User: Which surface of chorismate mutase does this 72-residue minibinder cover?

Target: MSRLTHDEPGLHPVLPDDARSLDDIREGIDGIDRRMIELLALRLDYVQRAADFKPDLASVPAPERVRAMLDDRAEWAASLGLSSDFIAPLFAQVSEWFIRQQVAHWPDRNPVTRESKSGTTSASGVDN

Starting binder: GRELVKRLERRAINSKEAADQYLAEAKKTGDRGAASLYSRMSTHFAAEHPKSLRHYRRELRAYEREMRRLGL

Predicted complex (target, then binder):
């Protein structure tokens, strides 16, 4: 069955079961990888925004929240047939790199908001 | 420009503060997982600080040279 293409030329590779060549598979993988990178870029925007709700650099890493997140990601992986032994370390690296970005750009993200607000303590759960 | 130089200075300051604060947090916590995370963060920023400082100094020097060239 043909796929309709309208406004997203890079999003219409054939499905794995419909692939007729290795090139078809490679196009599919390339498309998935592009989408993954786009989603990571959006995740960075959320993480940088989370800094606006944190009182100081010490609050940024949030290790208990990191542990809970990694447990959730491992459960998501299992429910989708992916190895938790692969996914949990993967998201550990993802969360650490994004924490590093939040720290590196502190407080460049929104100086007016940081200067005018005090005591916003409820945002630590979204930074990872 | 001037905004770039200010941003780079802040990043160098942030890397130093983070290295020191996260080392202290790693020593303070009784949780081994938290201590490990803080230690890795401290090590990362301790290594990044001299790099960020060199970047800042390079761009500051370039900015000052441009200002002298323009008579400002």
């Amino acid at each position: 069955m043909s796929r309709l293409t309208h406004d997203e030329p890079g999003l219409h590779p054939v499905l794995p079961d419909d692939a007729r060549s290795l090139d078809d598979i490679r196009e599919g993988i390339d498309g998935i990888d592009r989408r993954m990178i786009e989603l990571l870029a959006l995740r960075l925007d959320y993480v940088q925004r989370a800094a606006d709700f944190k009182p100081d650099l010490a609050s940024v890493p949030a290790p208990e929240r990191v542990r809970a997140m990694l447990d959730d990601r491992a459960e998501w992986a299992a429910s989708l047939g992916l190895s938790s032994d692969f996914i949990a370390p993967l998201f550990a690296q993802v969360s650490e790199w994004f924490i590093r970005q939040q720290v590196a750009h502190w407080p460049d993200r929104n100086p007016v908001t940081r200067e005018s607000k005090s005591g916003t303590t409820s945002a630590s759960g979204v930074d990872n | 420009g001037r905004e770039l130089v200010k941003r780079l200075e802040r990043r160098a300051i942030n890397s130093k503060e983070a290295a020191d604060q996260y080392l202290a947090e790693a020593k303070k916590t009784g949780d081994r997982g938290a201590a490990s995370l803080y230690s890795r963060m401290s090590t990362h920023f301790a290594a990044e600080h001299p790099k960020s400082l060199r970047h800042y100094r390079r761009e500051l020097r370039a900015y000052e040279r441009e200002m002298r060239r323009l008579g400002l």

Expert: Two binder helices cover a hydrophobic patch formed by target L57, A58, P61, P63 and V103, bordered by the charged R67, E96 and R100. All structures and outcomes here are computed predictions, with no binding measured.

User: What happens with Q21E and G33A? In binder helix 1, Q21 hydrogen-bonds to the backbone of target A58, while G33 in helix 2 has no lasting contact.

Expert: Predicted binding is greatly reduced, and the mutant has no reliable placement. Glutamate cannot donate a hydrogen bond as glutamine can, which may matter, though G33A could also contribute. The start remains the incumbent, the best design so far.

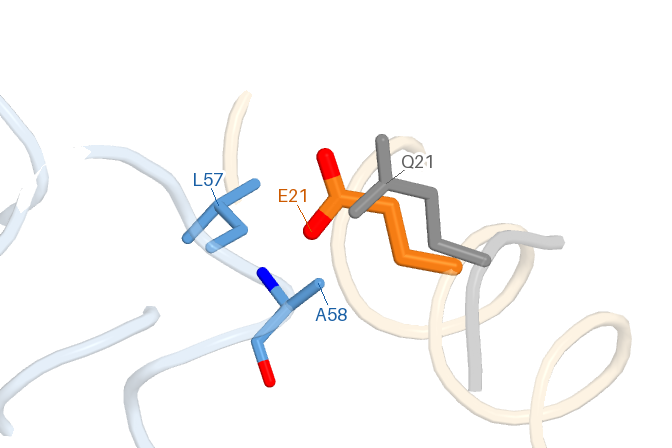
Q21E is shown near target L57 and A58, with the old side chain gray, the new one orange and target residues blue. Each close-up shows one of several predicted models, with close polar atoms joined by dashes; some don't hold up in repeat predictions, and the text doesn't count them.

User: What about R7E with D31E? R7 makes no steady contact, and D31, in the loop between the helices, forms a salt bridge with target R67.

Expert: This pair sharply reduces predicted binding and leaves the pose uncertain. The longer glutamate may misalign the salt bridge, or the charge reversal at position 7 may be unfavorable.

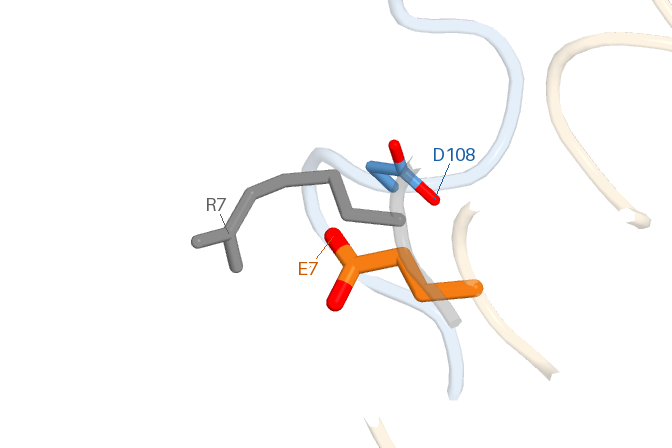
R7E is shown with target D108.

User: And E17V with A18Q, in helix 1? Both original residues graze target L57, and A18 also brushes V103.

Expert: Predicted binding is essentially unchanged, so the incumbent stays. Q18 rests against target L57 and V103 and bonds to the V103 backbone, while V17 makes no steady contact. Binder N14 and F45 gain packing, but N14 and R11 each lose a hydrogen bond, so the changes may cancel.

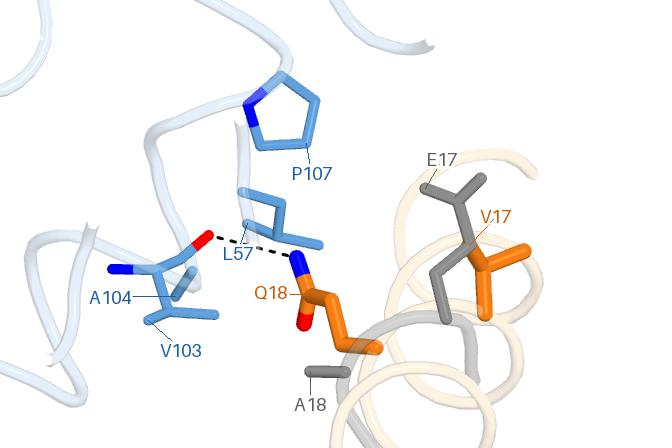
A18Q and E17V appear with target L57, V103, A104 and P107.

User: How do Y22W and Y38E fare? Y22 bonds to the target L57 backbone and sits against L57, A58, P61 and V103. Y38, in helix 2, covers target P61 and P63.

Expert: They greatly reduce predicted binding, and no dependable pose emerges. Tryptophan is bulkier and lacks the tyrosine hydroxyl, while glutamate puts a charge where an aromatic ring met prolines. Either could be responsible.

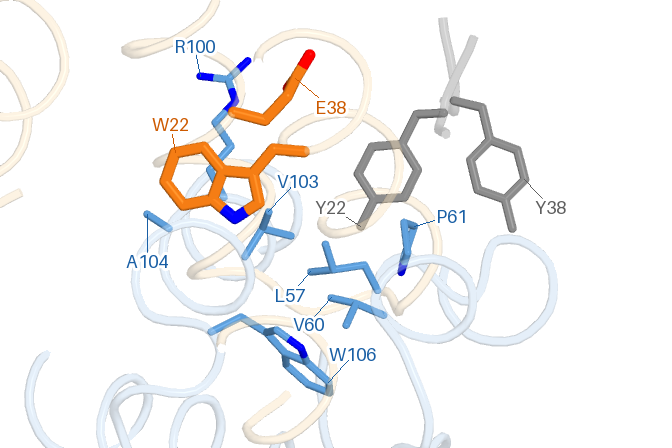
Y22W and Y38E are drawn with target residues including L57, P61 and V103.

User: What do N14A and H44E do? N14 hydrogen-bonds to the backbone of target V103, A104 and W106, and H44 in helix 2 leans on target R100.

Expert: They leave predicted binding about the same, and neither is kept. A14 touches target P107, and E44 adds a salt bridge to R100. Binder R11 trades its hydrogen bond to target H105 for a salt bridge with D108. The new charge pairs may offset the lost hydrogen bonds.

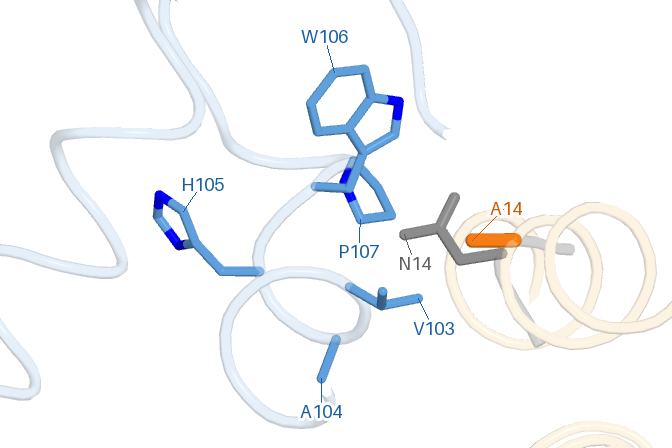
N14A is shown beside target V103 through P107.

User: Suppose the mutations are R11H and Y38I. R11 touches and hydrogen-bonds to target H105, and Y38 lies over the two prolines.

Expert: Predicted binding is heavily reduced, with no trustworthy placement. Histidine lacks arginine's reach, and branched isoleucine offers no flat ring, so both are plausible causes.

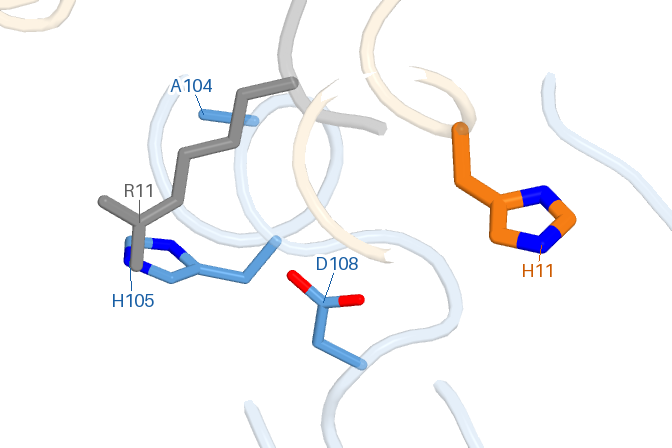
R11H appears with target A104, H105 and D108.

User: How about N14Y and Y38W, replacing the backbone-binding asparagine and that same tyrosine on the prolines?

Expert: Here predicted binding is reduced, though less severely. The pose is too uncertain to assign contacts. Both side chains grow, so crowding is possible, as is the loss of the asparagine's hydrogen bonds.

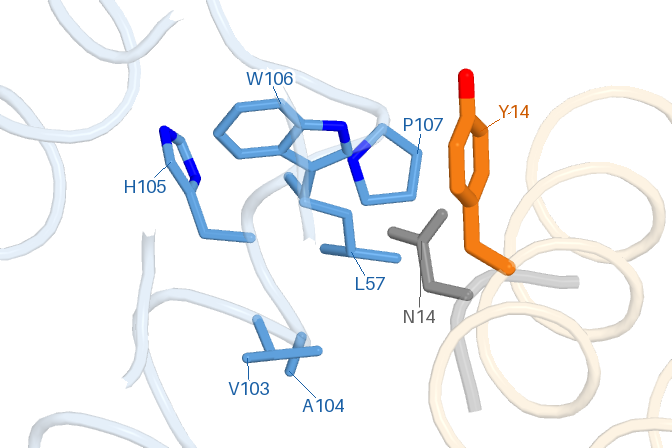
N14Y is drawn with target L57 and V103 through P107.

User: What of Q21V with M41L? Q21 bonds to the target A58 backbone, and M41 in helix 2 lies against target E96 and R100.

Expert: Predicted binding is improved, and this mutant becomes the incumbent. V21 rests on target A58, and L41 meets P61 and I99. Binder E17 now contacts target L57, while binder L37 leaves P61. Compact hydrophobic side chains probably suit this nonpolar patch, but neither mutation can be credited alone.

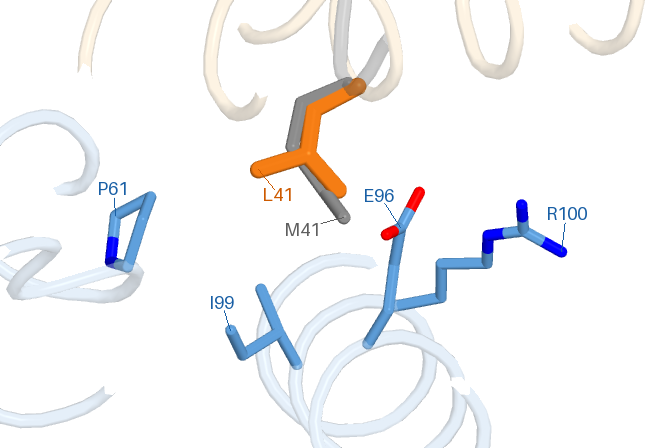
M41L is shown among target P61, E96, I99 and R100.

User: And R10Y with R11K, in helix 1? In the incumbent, R10 touches and forms a salt bridge with target D108, and R11 rests on target H105.

Expert: The pair improves predicted binding and joins V21 and L41 in the incumbent. K11 takes over the bridge to target D108, while Y10 only grazes P107. Binder L41 gains packing and H44 a hydrogen bond with target R100. N14 gains contact with target P107 but keeps only its V103 backbone bond. The benefit may come from this wider resettling.

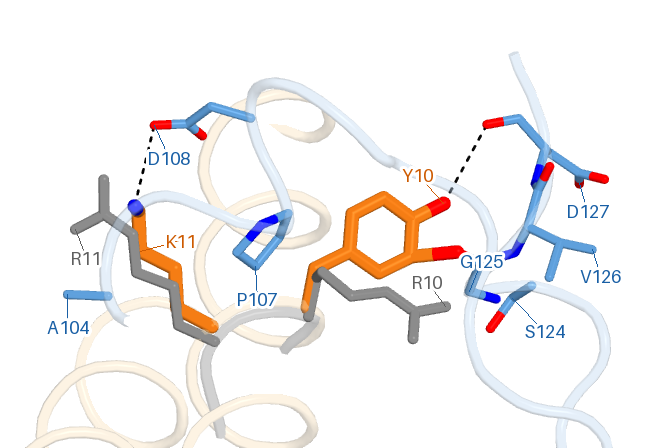
R10Y and R11K appear with target residues including A104, P107 and D108.

User: What follows from E9H and Y22M? E9 skims target S124, while Y22 bonds to the target L57 backbone and contacts L57, P61 and V103.

Expert: A large reduction in predicted binding follows, with no settled pose. Y22M is the likelier cause, since methionine has neither ring nor hydroxyl, although it is not tested alone.

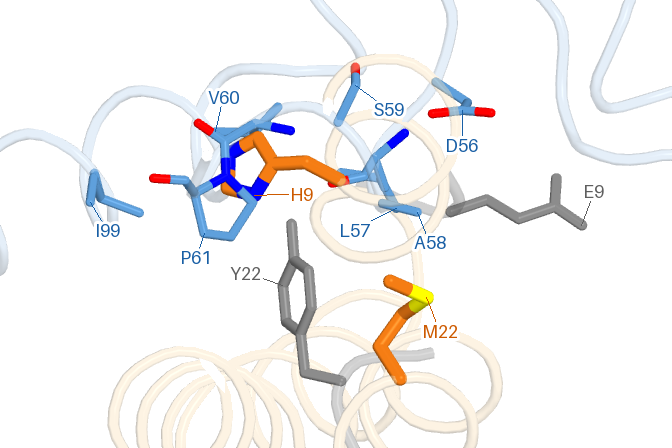
Y22M and E9H are shown with target D56 through P61 and I99.

User: How do K11L and D31P compare with the incumbent? K11 pairs with target D108, and D31 with target R67.

Expert: Predicted binding is greatly reduced, and the binder cannot be placed reliably. Neither replacement can form a salt bridge, and proline may also reshape the binder's loop.

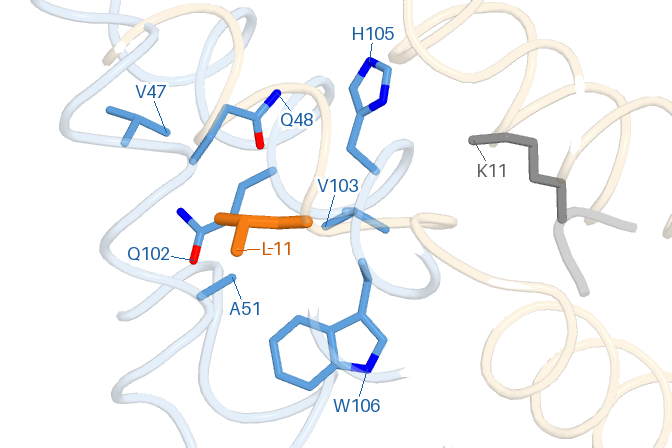
K11L is drawn with target residues including Q102, V103, H105 and W106.

User: What about N14D with D31S? N14 bonds to the target V103 backbone and touches P107, and D31 has its bridge to R67.

Expert: This mutant's predicted binding is sharply reduced, and its pose is unresolved. Aspartate lacks the amide that donates to a backbone carbonyl, and serine has no charge to offer R67. Either loss could explain it.

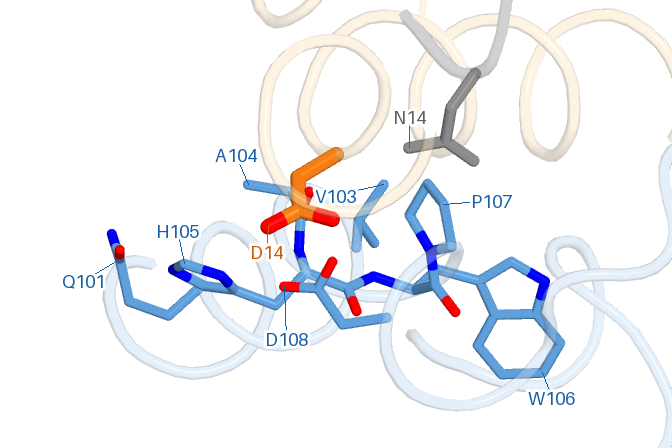
N14D appears with target Q101 and V103 through D108.

User: And D31L with R40K? D31 pairs with target R67, while R40 in helix 2 lies against target E96 and forms a salt bridge with it.

Expert: Together they strongly reduce predicted binding, leaving no credible pose. Lysine keeps the positive charge whereas leucine removes the negative one, so suspicion falls on D31L, though arginine's shape may count too.

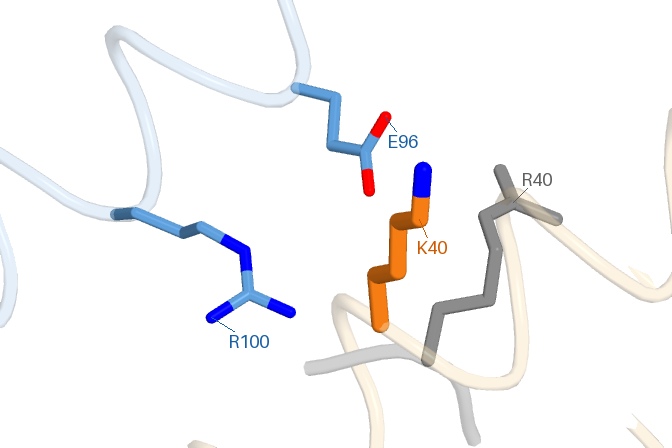
R40K is shown with target E96 and R100.

User: What do E17H and Y38E give? E17 rests on target L57, and Y38 on target P61 and P63.

Expert: Predicted binding is again much reduced, without a reliable placement. Y38E has now fared badly with different partners, suggesting that a carboxylate is a poor match for the prolines.

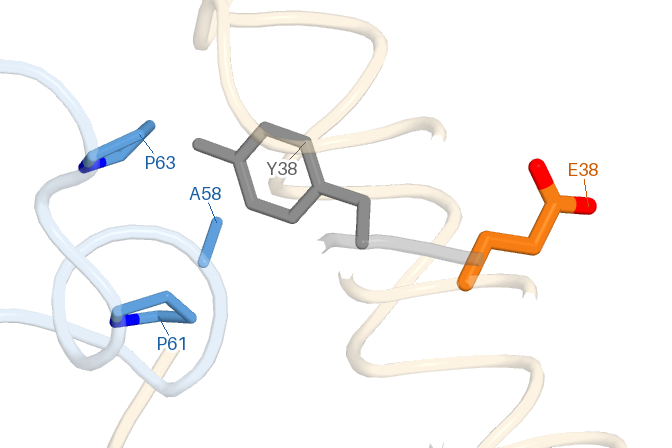
Y38E is drawn beside target A58, P61 and P63.

User: How does N14S with L37F do? N14 contacts target P107 and the V103 backbone, and L37 in helix 2 touches target P63 and E96.

Expert: Predicted binding is greatly reduced. Yet F37 spreads across target P61, P63, V66, E96 and I99. S14 keeps P107 but loses the backbone bond, and target R100 loses its packing with binder L41 and its hydrogen bond with H44. The larger ring may disturb its neighbors, but the contacts do not fully explain so large a drop.

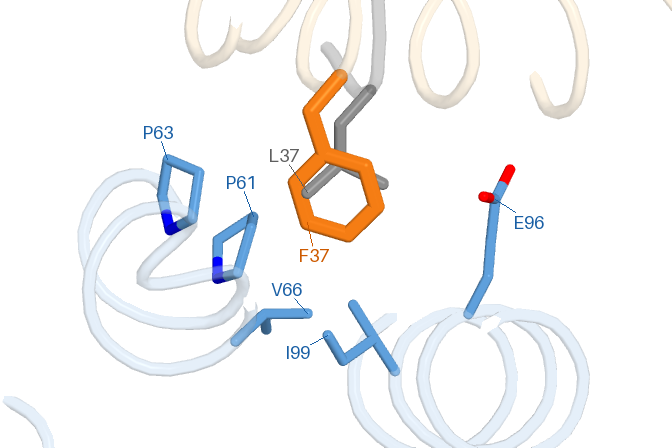
L37F appears among target P61, P63, V66, E96 and I99.

User: What about K6G and E9K, early in helix 1? K6 has no stable contact, and E9 only brushes target S124.

Expert: Predicted binding is practically unchanged, and the incumbent stands. Neither new residue engages the target steadily, which probably explains the tolerance. This also supports Y22M as the main cause in the earlier E9H mutant.

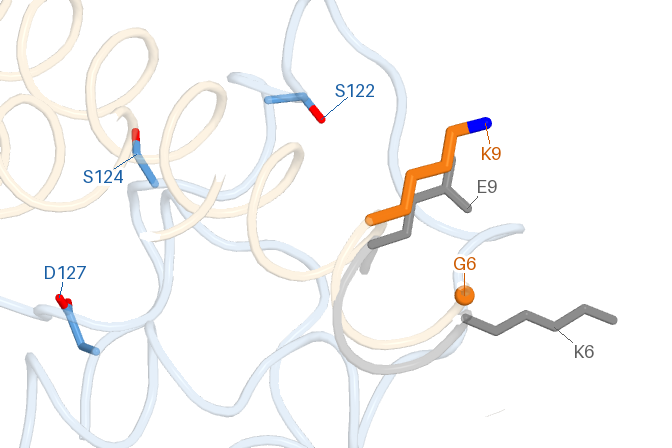
E9K and K6G are shown with target S122, S124 and D127.

User: And V21E with Y38L? V21 sits against target A58, and Y38 against the proline pair.

Expert: There is a steep reduction in predicted binding, and the pose is uncertain. As with Q21E, a charge beside target A58 may be unwelcome, and leucine may not replace the flat face of tyrosine.

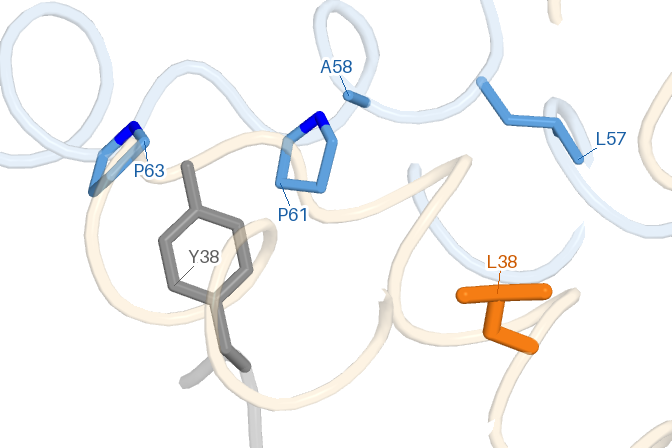
Y38L is drawn with target L57, A58, P61 and P63.

User: What happens with E25D and Y38F? E25 in helix 1 lightly touches target A58, and Y38 covers P61 and P63.

Expert: Even these conservative mutations greatly reduce predicted binding, leaving no dependable pose. The contacts do not explain it, since Y38 shows no hydrogen bond to the target. Its hydroxyl may matter indirectly, or aspartate may destabilize helix 1.

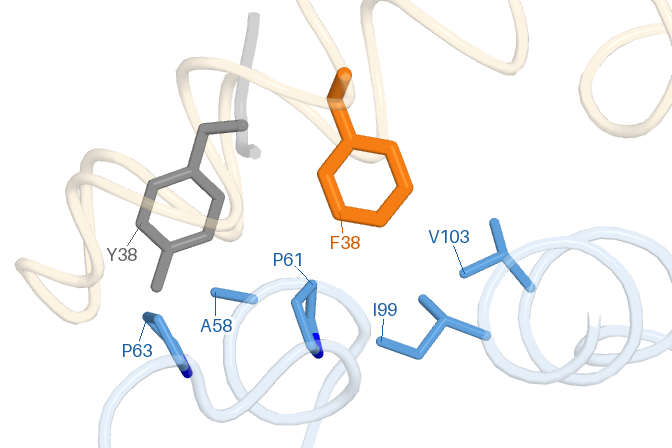
Y38F appears with target A58, P61, P63, I99 and V103.

User: How about Y10D with E17Q? Y10 grazes target P107, and E17 rests on target L57.

Expert: Predicted binding is improved, making this mutant the incumbent. D10 touches target V112 and forms a salt bridge with R114, while Q17 hydrogen-bonds to the T113 backbone. Binder I13 also meets V112. Engaging this target loop probably accounts for the gain, though each mutation's share is unknown.

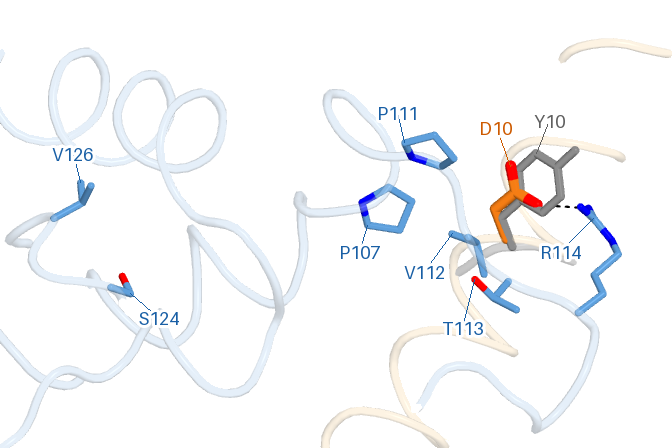
Y10D is shown with target residues including P107, V112, T113 and R114.

User: Which design is best overall?

Expert: That incumbent, whose predicted binding is greatly improved over the start. Relative to the starting sequence, it carries R10D, R11K, E17Q, Q21V and M41L.

Final binder: GRELVKRLEDKAINSKQAADVYLAEAKKTGDRGAASLYSRLSTHFAAEHPKSLRHYRRELRAYEREMRRLGL

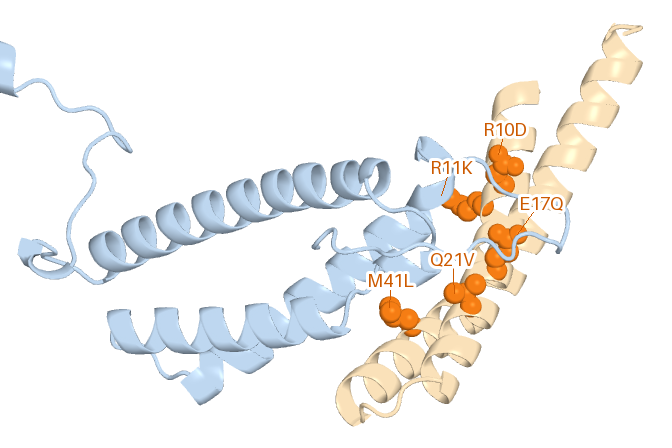
The whole final complex shows the target in pale blue and the binder in pale orange, with side chains that differ from the start as orange spheres.

User: What does this target want from a binder?

Expert: The predictions favor a closely fitted hydrophobic center. Binder Y22 covers target L57, P61 and V103 and bonds to the L57 backbone, while Y38 lies over P61 and P63. Around these tyrosines, aliphatic side chains suit binder positions 21, 37 and 41, and F45 rests on target R100, V103 and A104.

At the rim, they favor complementary charges: binder D31 with target R67, binder R40 with target E96, and binder E9 and D10 with target R114. Neutral amides at binder positions 14 and 17 bond to the target backbone, although alanine at 14 is tolerated alongside H44E.

They disfavor replacing Y22, Y38 or D31, even with similar residues, and putting glutamate at position 21. Extra bulk also deserves caution, since F37 touches more of the target in a mutant with much lower predicted binding. Because every mutant carries a pair of mutations, these preferences for individual positions remain inferences.